Mutational analysis of a minibinder against a barstar domain-containing protein

The target was a barstar (barnase inhibitor) domain-containing protein from Planctomycetia.

Target sequence: MGVAVFIVAEPSDRHFDLDVSGKALARSRLDSRKPGNGLRALDEFFSTSPDEAAAAYSDFLDEAPPPEGGFPPERWFAAADGLATVRALLAYLAANPTDTRNTQAVLDDLHDFERILTALDAAGVRWHLDIDY

Starting binder sequence: MKIYKAMIFWRPKGSSDLKLKIVILPNPENEEEIAEEVKEVLEDDGVSVDDIKFVERGDDDGYHYKVESEDVDVAVLVEILEED

Structure prediction before any mutation:
């Protein structure tokens, strides 16, 4: 079991096959790469629940006052926004195949994300990125 | 390869509006490089940081960084997810 990035879909009564694990992508430094044209970097899609944020905060910030409005809500993004970033990264790697180690595995991860986000977009289902470890 | 996760909580001083940024930091060379990458992430979001210093390694493979800023309150929690 190793570190991977994966897709979380906003709850709905639709079922999606989200069983894809971005292990090469997590190791590639592409998640922080800004693709240009005002597009978010992939890591701008990370989110977590307020309960998990509160747990992390309490471990390290005893001296800071708790926020009056609570912790930030879990953020859900349009799948189309994620698709734009993923496609820009695919184009970047096609033009720059030596800029990552294990480029084919990274491409495979990005293609898996593209397929999932395409299905979510067609269904109008929102998403965020998460880390499995 | 080492893989780290940074959770960066920040808000403008005087604000109740806490924000959260999560990043993966693959293969940093040392604690100073982690601090520099965190500073770059904050500055990319428009947060001005005077200094970030490593303080100690915590009990659960976590890192504590002291952040100095005149404009914002910042807390940085760095977790080691993978060491090899």
């Amino acid at each position: 079991m190793g570190v991977a990035v994966f897709i979380v879909a906003e709850p709905s009564d639709r079922h999606f096959d989200l069983d894809v694990s971005g292990k090469a992508l997590a190791r590639s430094r592409l998640d922080s790469r800004k693709p240009g044209n005002g597009l978010r970097a992939l890591d701008e899609f990370f989110s977590t629940s307020p309960d998990e944020a509160a747990a992390a905060y309490s471990d390290f910030l005893d001296e800071a006052p708790p926020p009056e409005g609570g912790f930030p809500p879990e953020r859900w993004f349009a799948a189309a926004d994620g698709l734009a970033t993923v496609r820009a990264l695919l184009a970047y790697l096609a033009a720059n195949p030596t800029d990552t180690r294990n480029t084919q595995a990274v491409l495979d991860d990005l293609h898996d994300f593209e397929r999932i986000l395409t299905a979510l977009d067609a269904a109008g289902v929102r998403w965020h990125l998460d880390i499995d470890y | 390869m080492k893989i780290y996760k940074a959770m960066i909580f920040w808000r403008p001083k005087g604000s109740s509006d806490l924000k959260l940024k999560i990043v993966i930091l693959p293969n940093p060379e040392n604690e100073e490089e982690i601090a520099e990458e965190v500073k770059e992430v904050l500055e990319d979001d428009g947060v001005s940081v005077d200094d970030i210093k490593f303080v100690e390694r915590g009990d659960d493979d976590g890192y504590h960084y002291k952040v100095e800023s005149e404009d914002v309150d910042v807390a940085v929690l760095v977790e080691i997810l993978e060491e090899d």

All structures and binding changes described here were predicted by computation, and none was observed experimentally.

1. The first mutant combined Met7Gln and Tyr63Phe in the binder. Predicted binding was essentially unchanged, and the starting design remained the baseline. Met7, on the first strand, had packed against target Ala56, which glutamine only grazed, while Phe63 lost a faint contact with target Phe60. New salt bridges from binder Glu33 and Asp44 to target Arg29 and Lys34, respectively, may have offset the looser packing.

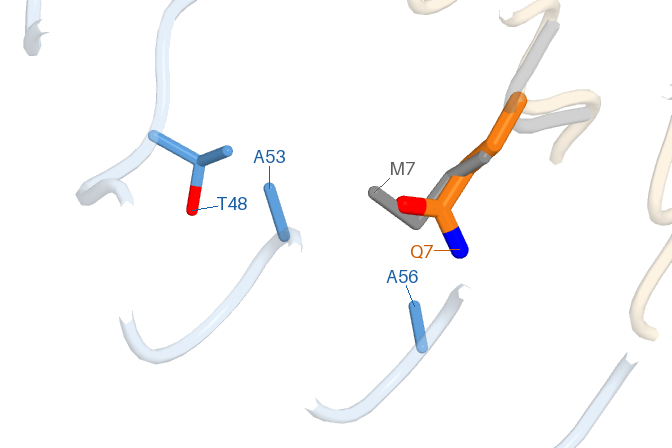
Met7Gln beside target Thr48, Ala53 and Ala56, with the old side chain gray, the new one orange and target residues blue. The close-ups each come from a single predicted structure, whose polar contacts are dashed; the text follows the consensus of the predictions, so the two can differ.

2. Arg11Leu with Leu81Val was inferior by the score and was not kept. Leu11 lost the arginine's marginal contacts with target Pro65 and Pro67. On the last strand, Val81 still packed against target Val3 and Tyr133. The shorter side chain may have filled this site less well, but the two effects could not be separated.

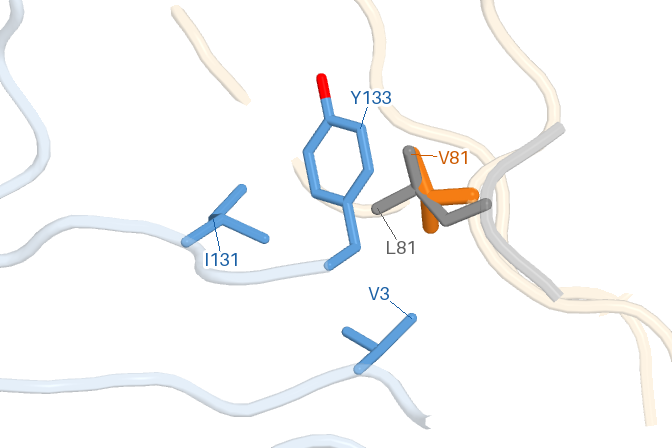
Leu81Val beside target Val3, Ile131 and Tyr133.

3. Leu77Ile and Glu82Asp together reduced predicted binding. Ile77 preserved the packing on target Ala56 and Phe60. Glu82 had made a hydrogen bond to the backbone of target Val3 and a salt bridge with target Arg27, whereas aspartate, one methylene shorter, merely rested against Val3. Lost reach was a plausible cause, although the accompanying mutation may have contributed.

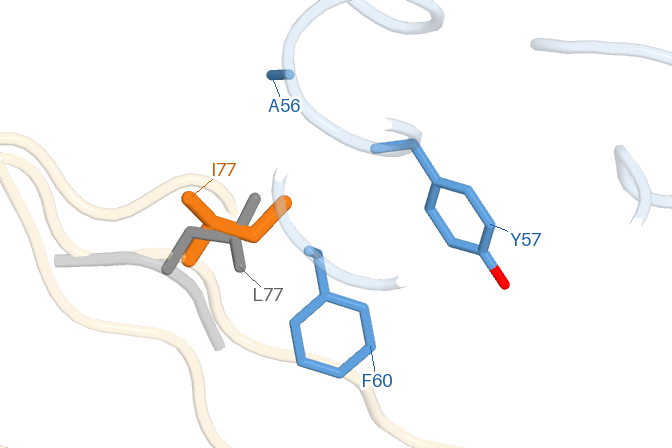
Leu77Ile beside target Ala56, Tyr57 and Phe60.

4. The combination of Phe9Glu, Leu18Asp and Leu81Arg was strongly disfavored by the calculation, which found no reliable binding mode. In the baseline, Phe9 lay against target Ala53, Tyr57 and Phe71, the loop residue Leu18 against target Pro67 and Phe71, and Leu81 against target Val3 and Tyr133. Burying charges at these largely nonpolar sites would presumably have been costly.

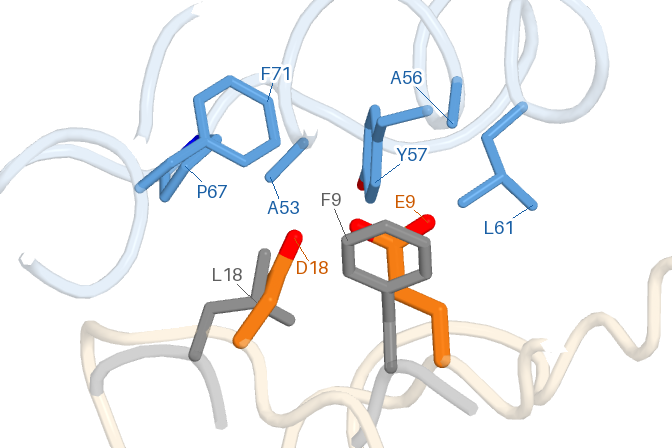
Leu18Asp and Phe9Glu, overlaid on the baseline pose, with target Ala53, Ala56, Tyr57, Leu61, Pro67 and Phe71.

5. Glu82Phe alone was predicted to be deleterious. The ring could form neither the hydrogen bond to the target's Val3 backbone nor the salt bridge with its Arg27, and only brushed Val3. The position appeared to gain more from polar bonds than from nonpolar bulk.

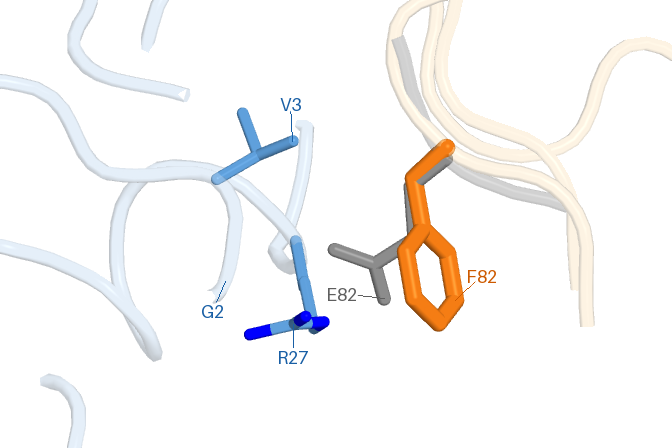
Glu82Phe beside target Gly2, Val3 and Arg27.

6. With Leu81Phe, predicted affinity decreased sharply. Phenylalanine reached target Ile131 as well as Val3 and Tyr133, but binder Ile3 and Pro26 lost their packing on target Arg27 and Arg29, respectively, and binder Glu79 lost its hydrogen bond to target Tyr133. The larger ring probably gained its extra contact by disturbing the surrounding fit.

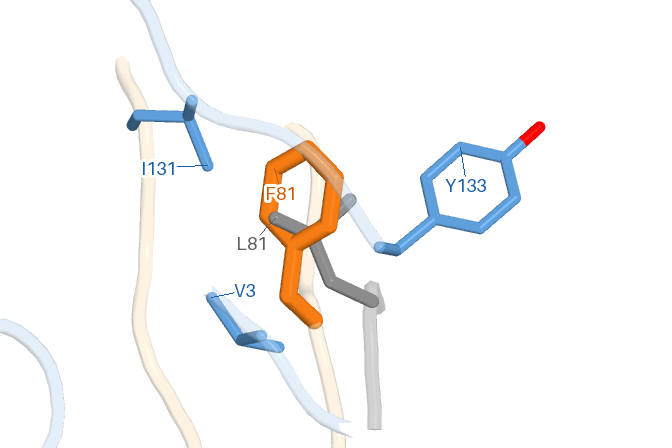
Leu81Phe beside target Val3, Ile131 and Tyr133.

7. A mutant carrying Phe9Tyr, Lys19Pro and Ala75Val was markedly inferior by the score, and its position on the target was uncertain. Tyrosine added a hydroxyl where Phe9 had packed among target Ala53, Tyr57 and Phe71. Lys19 had scarcely met target Pro72, but proline removes a backbone hydrogen-bond donor and could have distorted the second strand. Valine added bulk where Ala75 had made no stable contact. Any of the three might have been responsible.

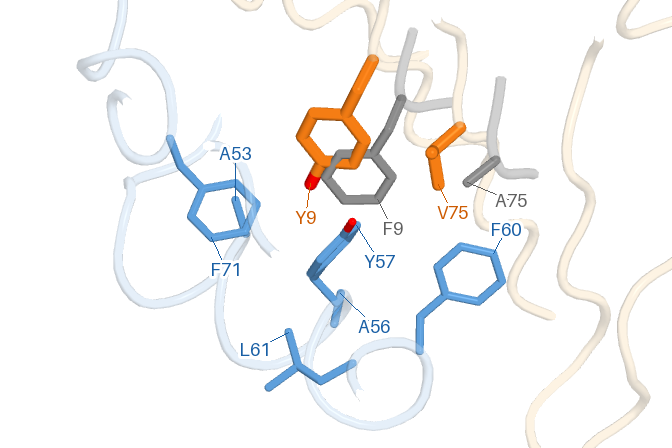
Phe9Tyr and Ala75Val with target Ala53, Ala56, Tyr57, Phe60, Leu61 and Phe71.

8. Met7Leu reduced predicted binding. Leucine made only slight contact with target Ala56, but so had glutamine in the neutral first mutant, so this loss was not a full explanation. The site may suit a flexible, unbranched chain, or the first mutant may have been compensated elsewhere.

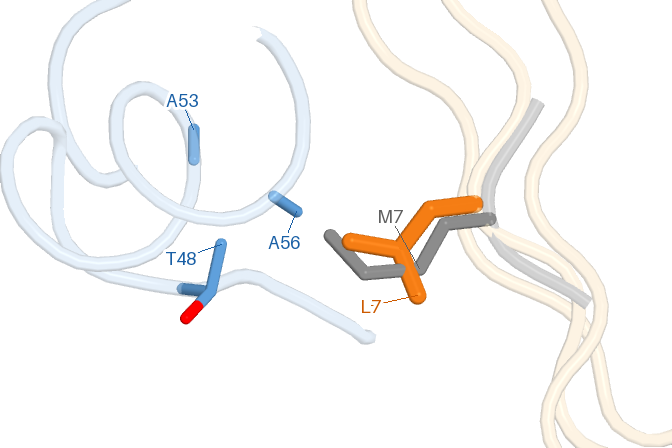
Met7Leu beside target Thr48, Ala53 and Ala56.

9. Leu20Gly, Pro26Gly and Glu37Asp were jointly predicted to be highly deleterious, and no dependable complex was obtained. Leu20 had lightly touched target Thr48, Ala53 and Pro72. Target Arg29 had been held by packing and a backbone hydrogen bond from Pro26, and by a salt bridge from Glu37 in the binder's helix. Two glycines may have loosened the second strand, while aspartate shortened the acid's reach.

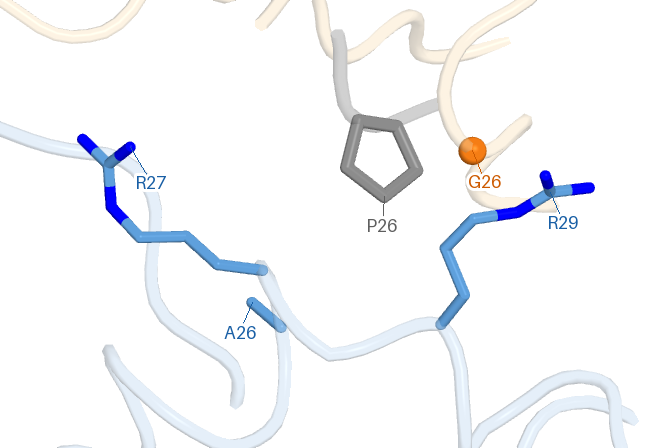
Pro26Gly beside target Ala26, Arg27 and Arg29.

10. Pairing Ala75Gly with Glu82Asp greatly decreased predicted affinity. This time Asp82 retained the salt bridge with target Arg27, though it again lacked the hydrogen bond to target Val3. Neither residue at position 75 contacted the target consistently, so the contacts hardly explained so large a decline. Glycine may have destabilized the last strand.

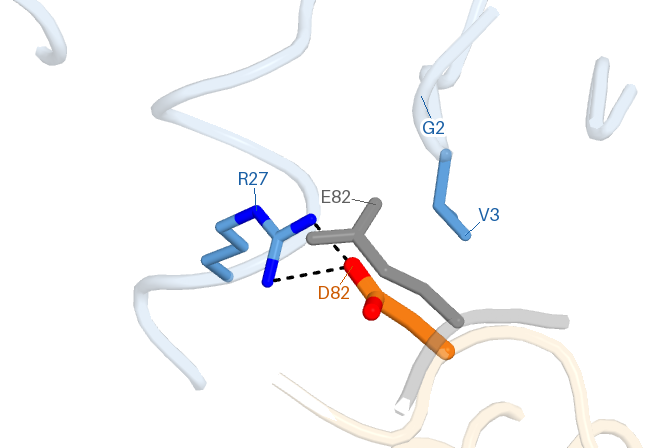
Glu82Asp beside target Gly2, Val3 and Arg27.

11. The calculation strongly disfavored the mutant with Ile3Val, Met7Leu and Glu37Leu. The shortened residue 3 kept its contact with target Val3 but no longer packed on target Arg27, nor did binder Met1. Leu7 again only grazed target Ala56, and Leu37 could not form the salt bridge with target Arg29. Binder Glu56 also approached target Glu63, a potentially repulsive pairing. Several losses probably accumulated.

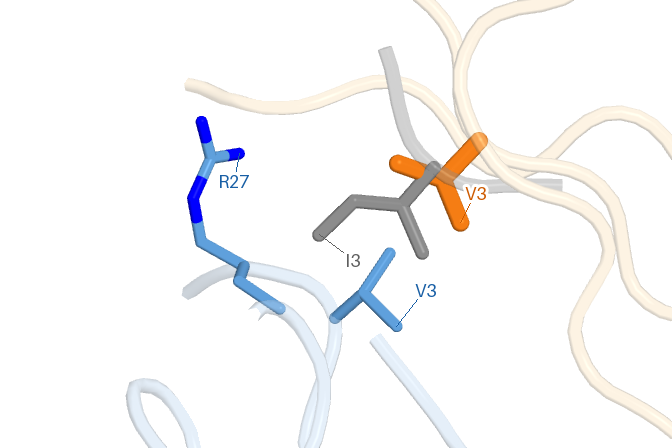
Ile3Val beside target Val3 and Arg27.

12. Asp45Lys improved predicted binding and became the new baseline. The aspartate, in the binder's helix, had made no lasting contact, whereas lysine formed a salt bridge with target Glu44. Binder Lys21 also gained packing on target Asp43 and Glu44 and a salt bridge with Asp43. Reversing the charge appeared to make this edge of the binder complementary to an acidic patch.

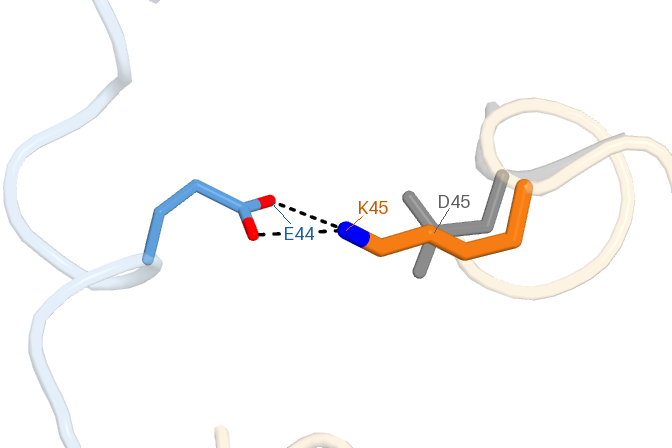
Asp45Lys beside target Glu44.

13. Ile3Val, Phe9Leu and Leu18Lys together were far inferior to the new baseline by the score. Residue 3 again lost target Arg27. Leu9 packed on target Phe71 and Pro72 but missed Ala53 and Tyr57. Lys18 exchanged packing on target Pro67 and Phe71 for hydrogen bonds to the backbone of target Glu68 and Gly70. These exposed polar bonds seemingly could not make up for the lost nonpolar contact.

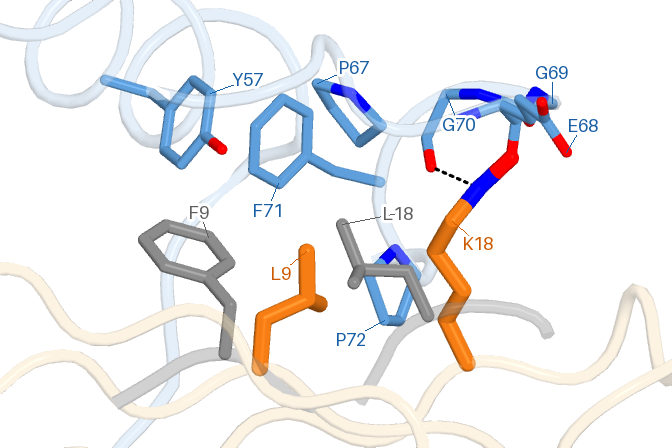
Leu18Lys and Phe9Leu with target Tyr57, Pro67, Glu68, Gly69, Gly70, Phe71 and Pro72.

14. With Arg11Lys, Asp44His and Leu81Val, predicted binding was severely reduced. Lys11 lost weak contacts with target Pro67 and Glu68, while Val81 kept both of leucine's partners. His44 removed a like-charge pairing with target Glu44 but gave up the salt bridge with target Lys34, and binder Lys21 lost its packing on target Asp43 and Glu44. Disruption of this charged region may have added to any cost of valine.

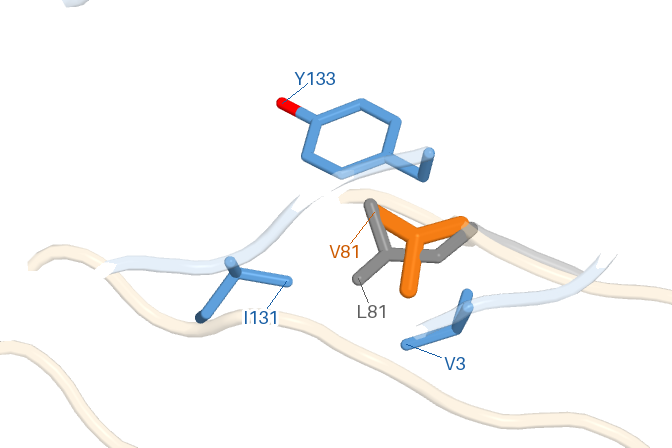
Leu81Val with target Val3, Ile131 and Tyr133.

15. Gly62Leu with Glu82Phe was favored by the calculation and replaced the baseline. The loop glycine had scarcely reached target Phe60, whereas leucine packed against its ring. Phe82 again forfeited both polar bonds, to target Val3 and Arg27. Since Glu82Phe alone had been predicted to be deleterious in the starting design, the gain most likely came from Leu62.

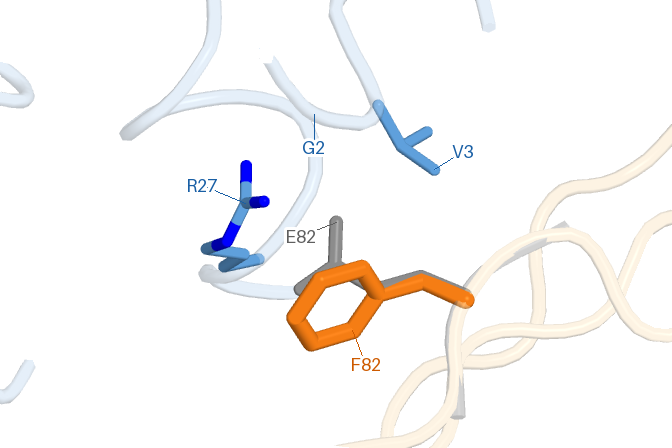
Glu82Phe with target Gly2, Val3 and Arg27.

16. Introducing Arg11Asp, Leu18Gln and Lys19Arg caused a large decrease in predicted affinity and left the binder without a well-defined placement. Leu18 had packed on target Pro67, Phe71 and Pro72, a surface probably ill suited to a polar amide. Asp11 put an acid where arginine had lain near target Glu68, inviting repulsion. Arg19 conserved the charge of a residue that only skimmed target Pro72.

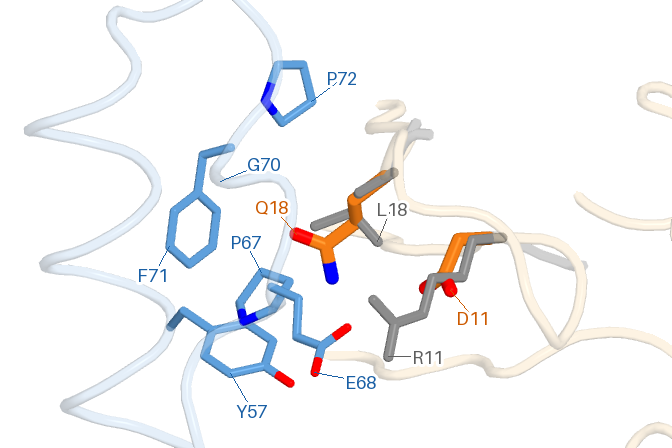
Leu18Gln and Arg11Asp, overlaid on the baseline pose, with target Tyr57, Pro67, Glu68, Gly70, Phe71 and Pro72.

17. Pro26Val, Tyr63Leu and Phe82Gln were together predicted to be beneficial, and all three were carried forward. Val26 preserved the packing on target Arg27 and Arg29 and the backbone hydrogen bond to Arg29, while Leu63, like tyrosine, only grazed target Phe60. Gln82 restored a polar link by hydrogen bonding to target Arg27. This may have helped, as may valine's preference for strands, but neither was tested alone. The gain came despite loss of the salt bridge between binder Glu37 and target Arg29.

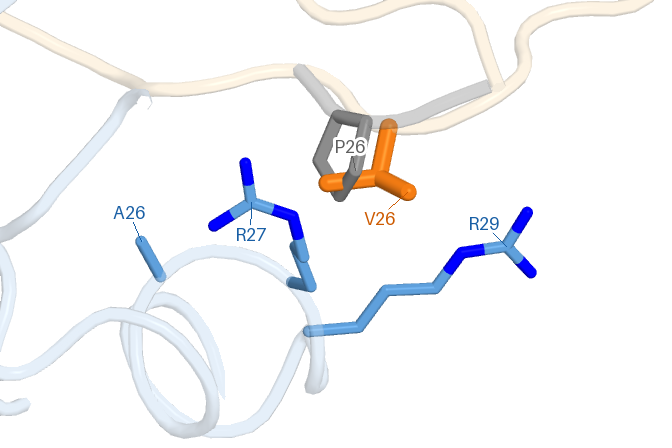
Pro26Val beside target Ala26, Arg27 and Arg29.

18. Gln82Arg was predicted to be strongly deleterious, and no credible bound structure emerged. It replaced a hydrogen-bonding partner of target Arg27 with a second positive charge. Repulsion was a likely cause, since phenylalanine, which also made no bond to Arg27, had been far less disruptive.

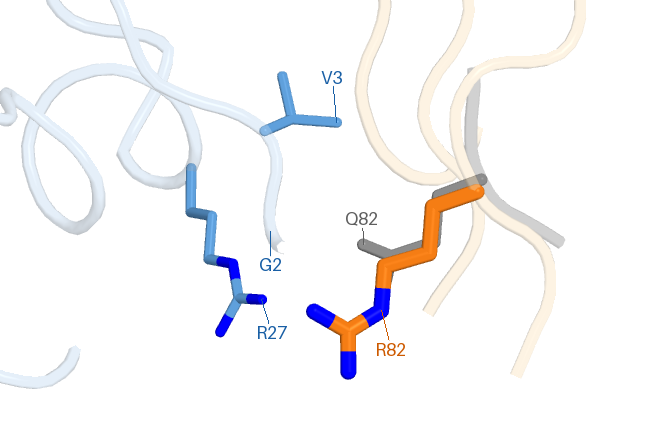
Gln82Arg beside target Gly2, Val3 and Arg27.

19. Leu20Val greatly reduced predicted binding and was not retained. Valine packed on target Pro72 but gave up leucine's light contacts with target Thr48 and Ala53, and binder Met7 lost its packing on Ala53. These modest changes only partly explained the decline. Leucine's length may have supported the neighboring nonpolar cluster.

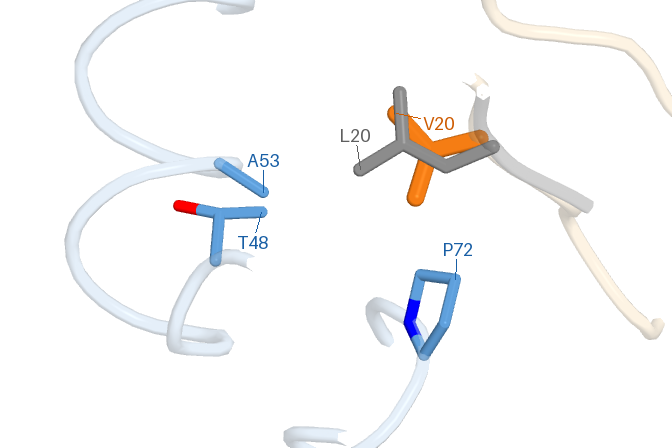
Leu20Val beside target Thr48, Ala53 and Pro72.

The best design was mutant 17, which differed from the start by Pro26Val, Asp45Lys, Gly62Leu, Tyr63Leu and Glu82Gln. It was far superior to the starting design by the score, and its interface was predicted with confidence.

Final binder sequence: MKIYKAMIFWRPKGSSDLKLKIVILVNPENEEEIAEEVKEVLEDKGVSVDDIKFVERGDDDLLHYKVESEDVDVAVLVEILQED

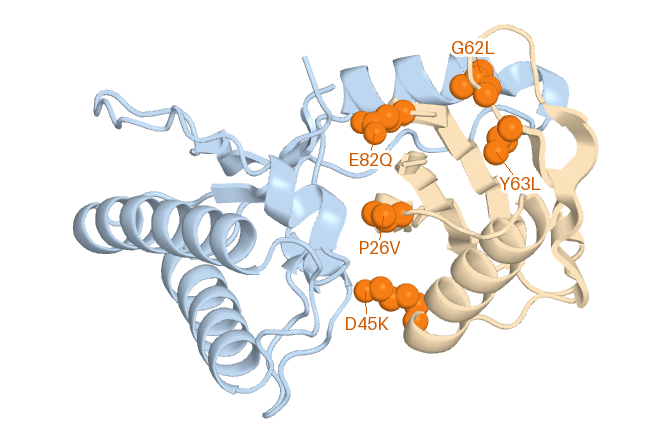
The final complex, with the target pale blue, the binder pale orange and side chains that differ from the start as orange spheres.

Overall, the predictions favored a closely fitted nonpolar face. Binder Phe9 and Leu18 covered the target around Tyr57, Pro67 and Phe71, with Met7 and Leu20 near target Ala53. Binder Leu62 and Leu77 met target Phe60, and binder Ile22 and Ile24 met target Phe46. Binder Ile3 and Leu81 packed on target Val3, and Leu81 and Glu79 also engaged target Tyr133. At the margins, the calculation favored lysines at binder positions 21 and 45 facing target Asp43 and Glu44, and a partner for target Arg27 at position 82 with the reach of glutamine or glutamate. The favored design also kept the salt bridge from binder Asp44 to target Lys34 and the backbone hydrogen bond from position 26 to target Arg29.

The predictions disfavored an aromatic ring at binder position 81, leucine at 7, valine at 20 and a positive charge at 82. They also argued against charged or polar residues at 9 and 18, shorter side chains at 3, 81 and 82, and glycine or proline introduced into the strands, although that evidence came only from combined mutations.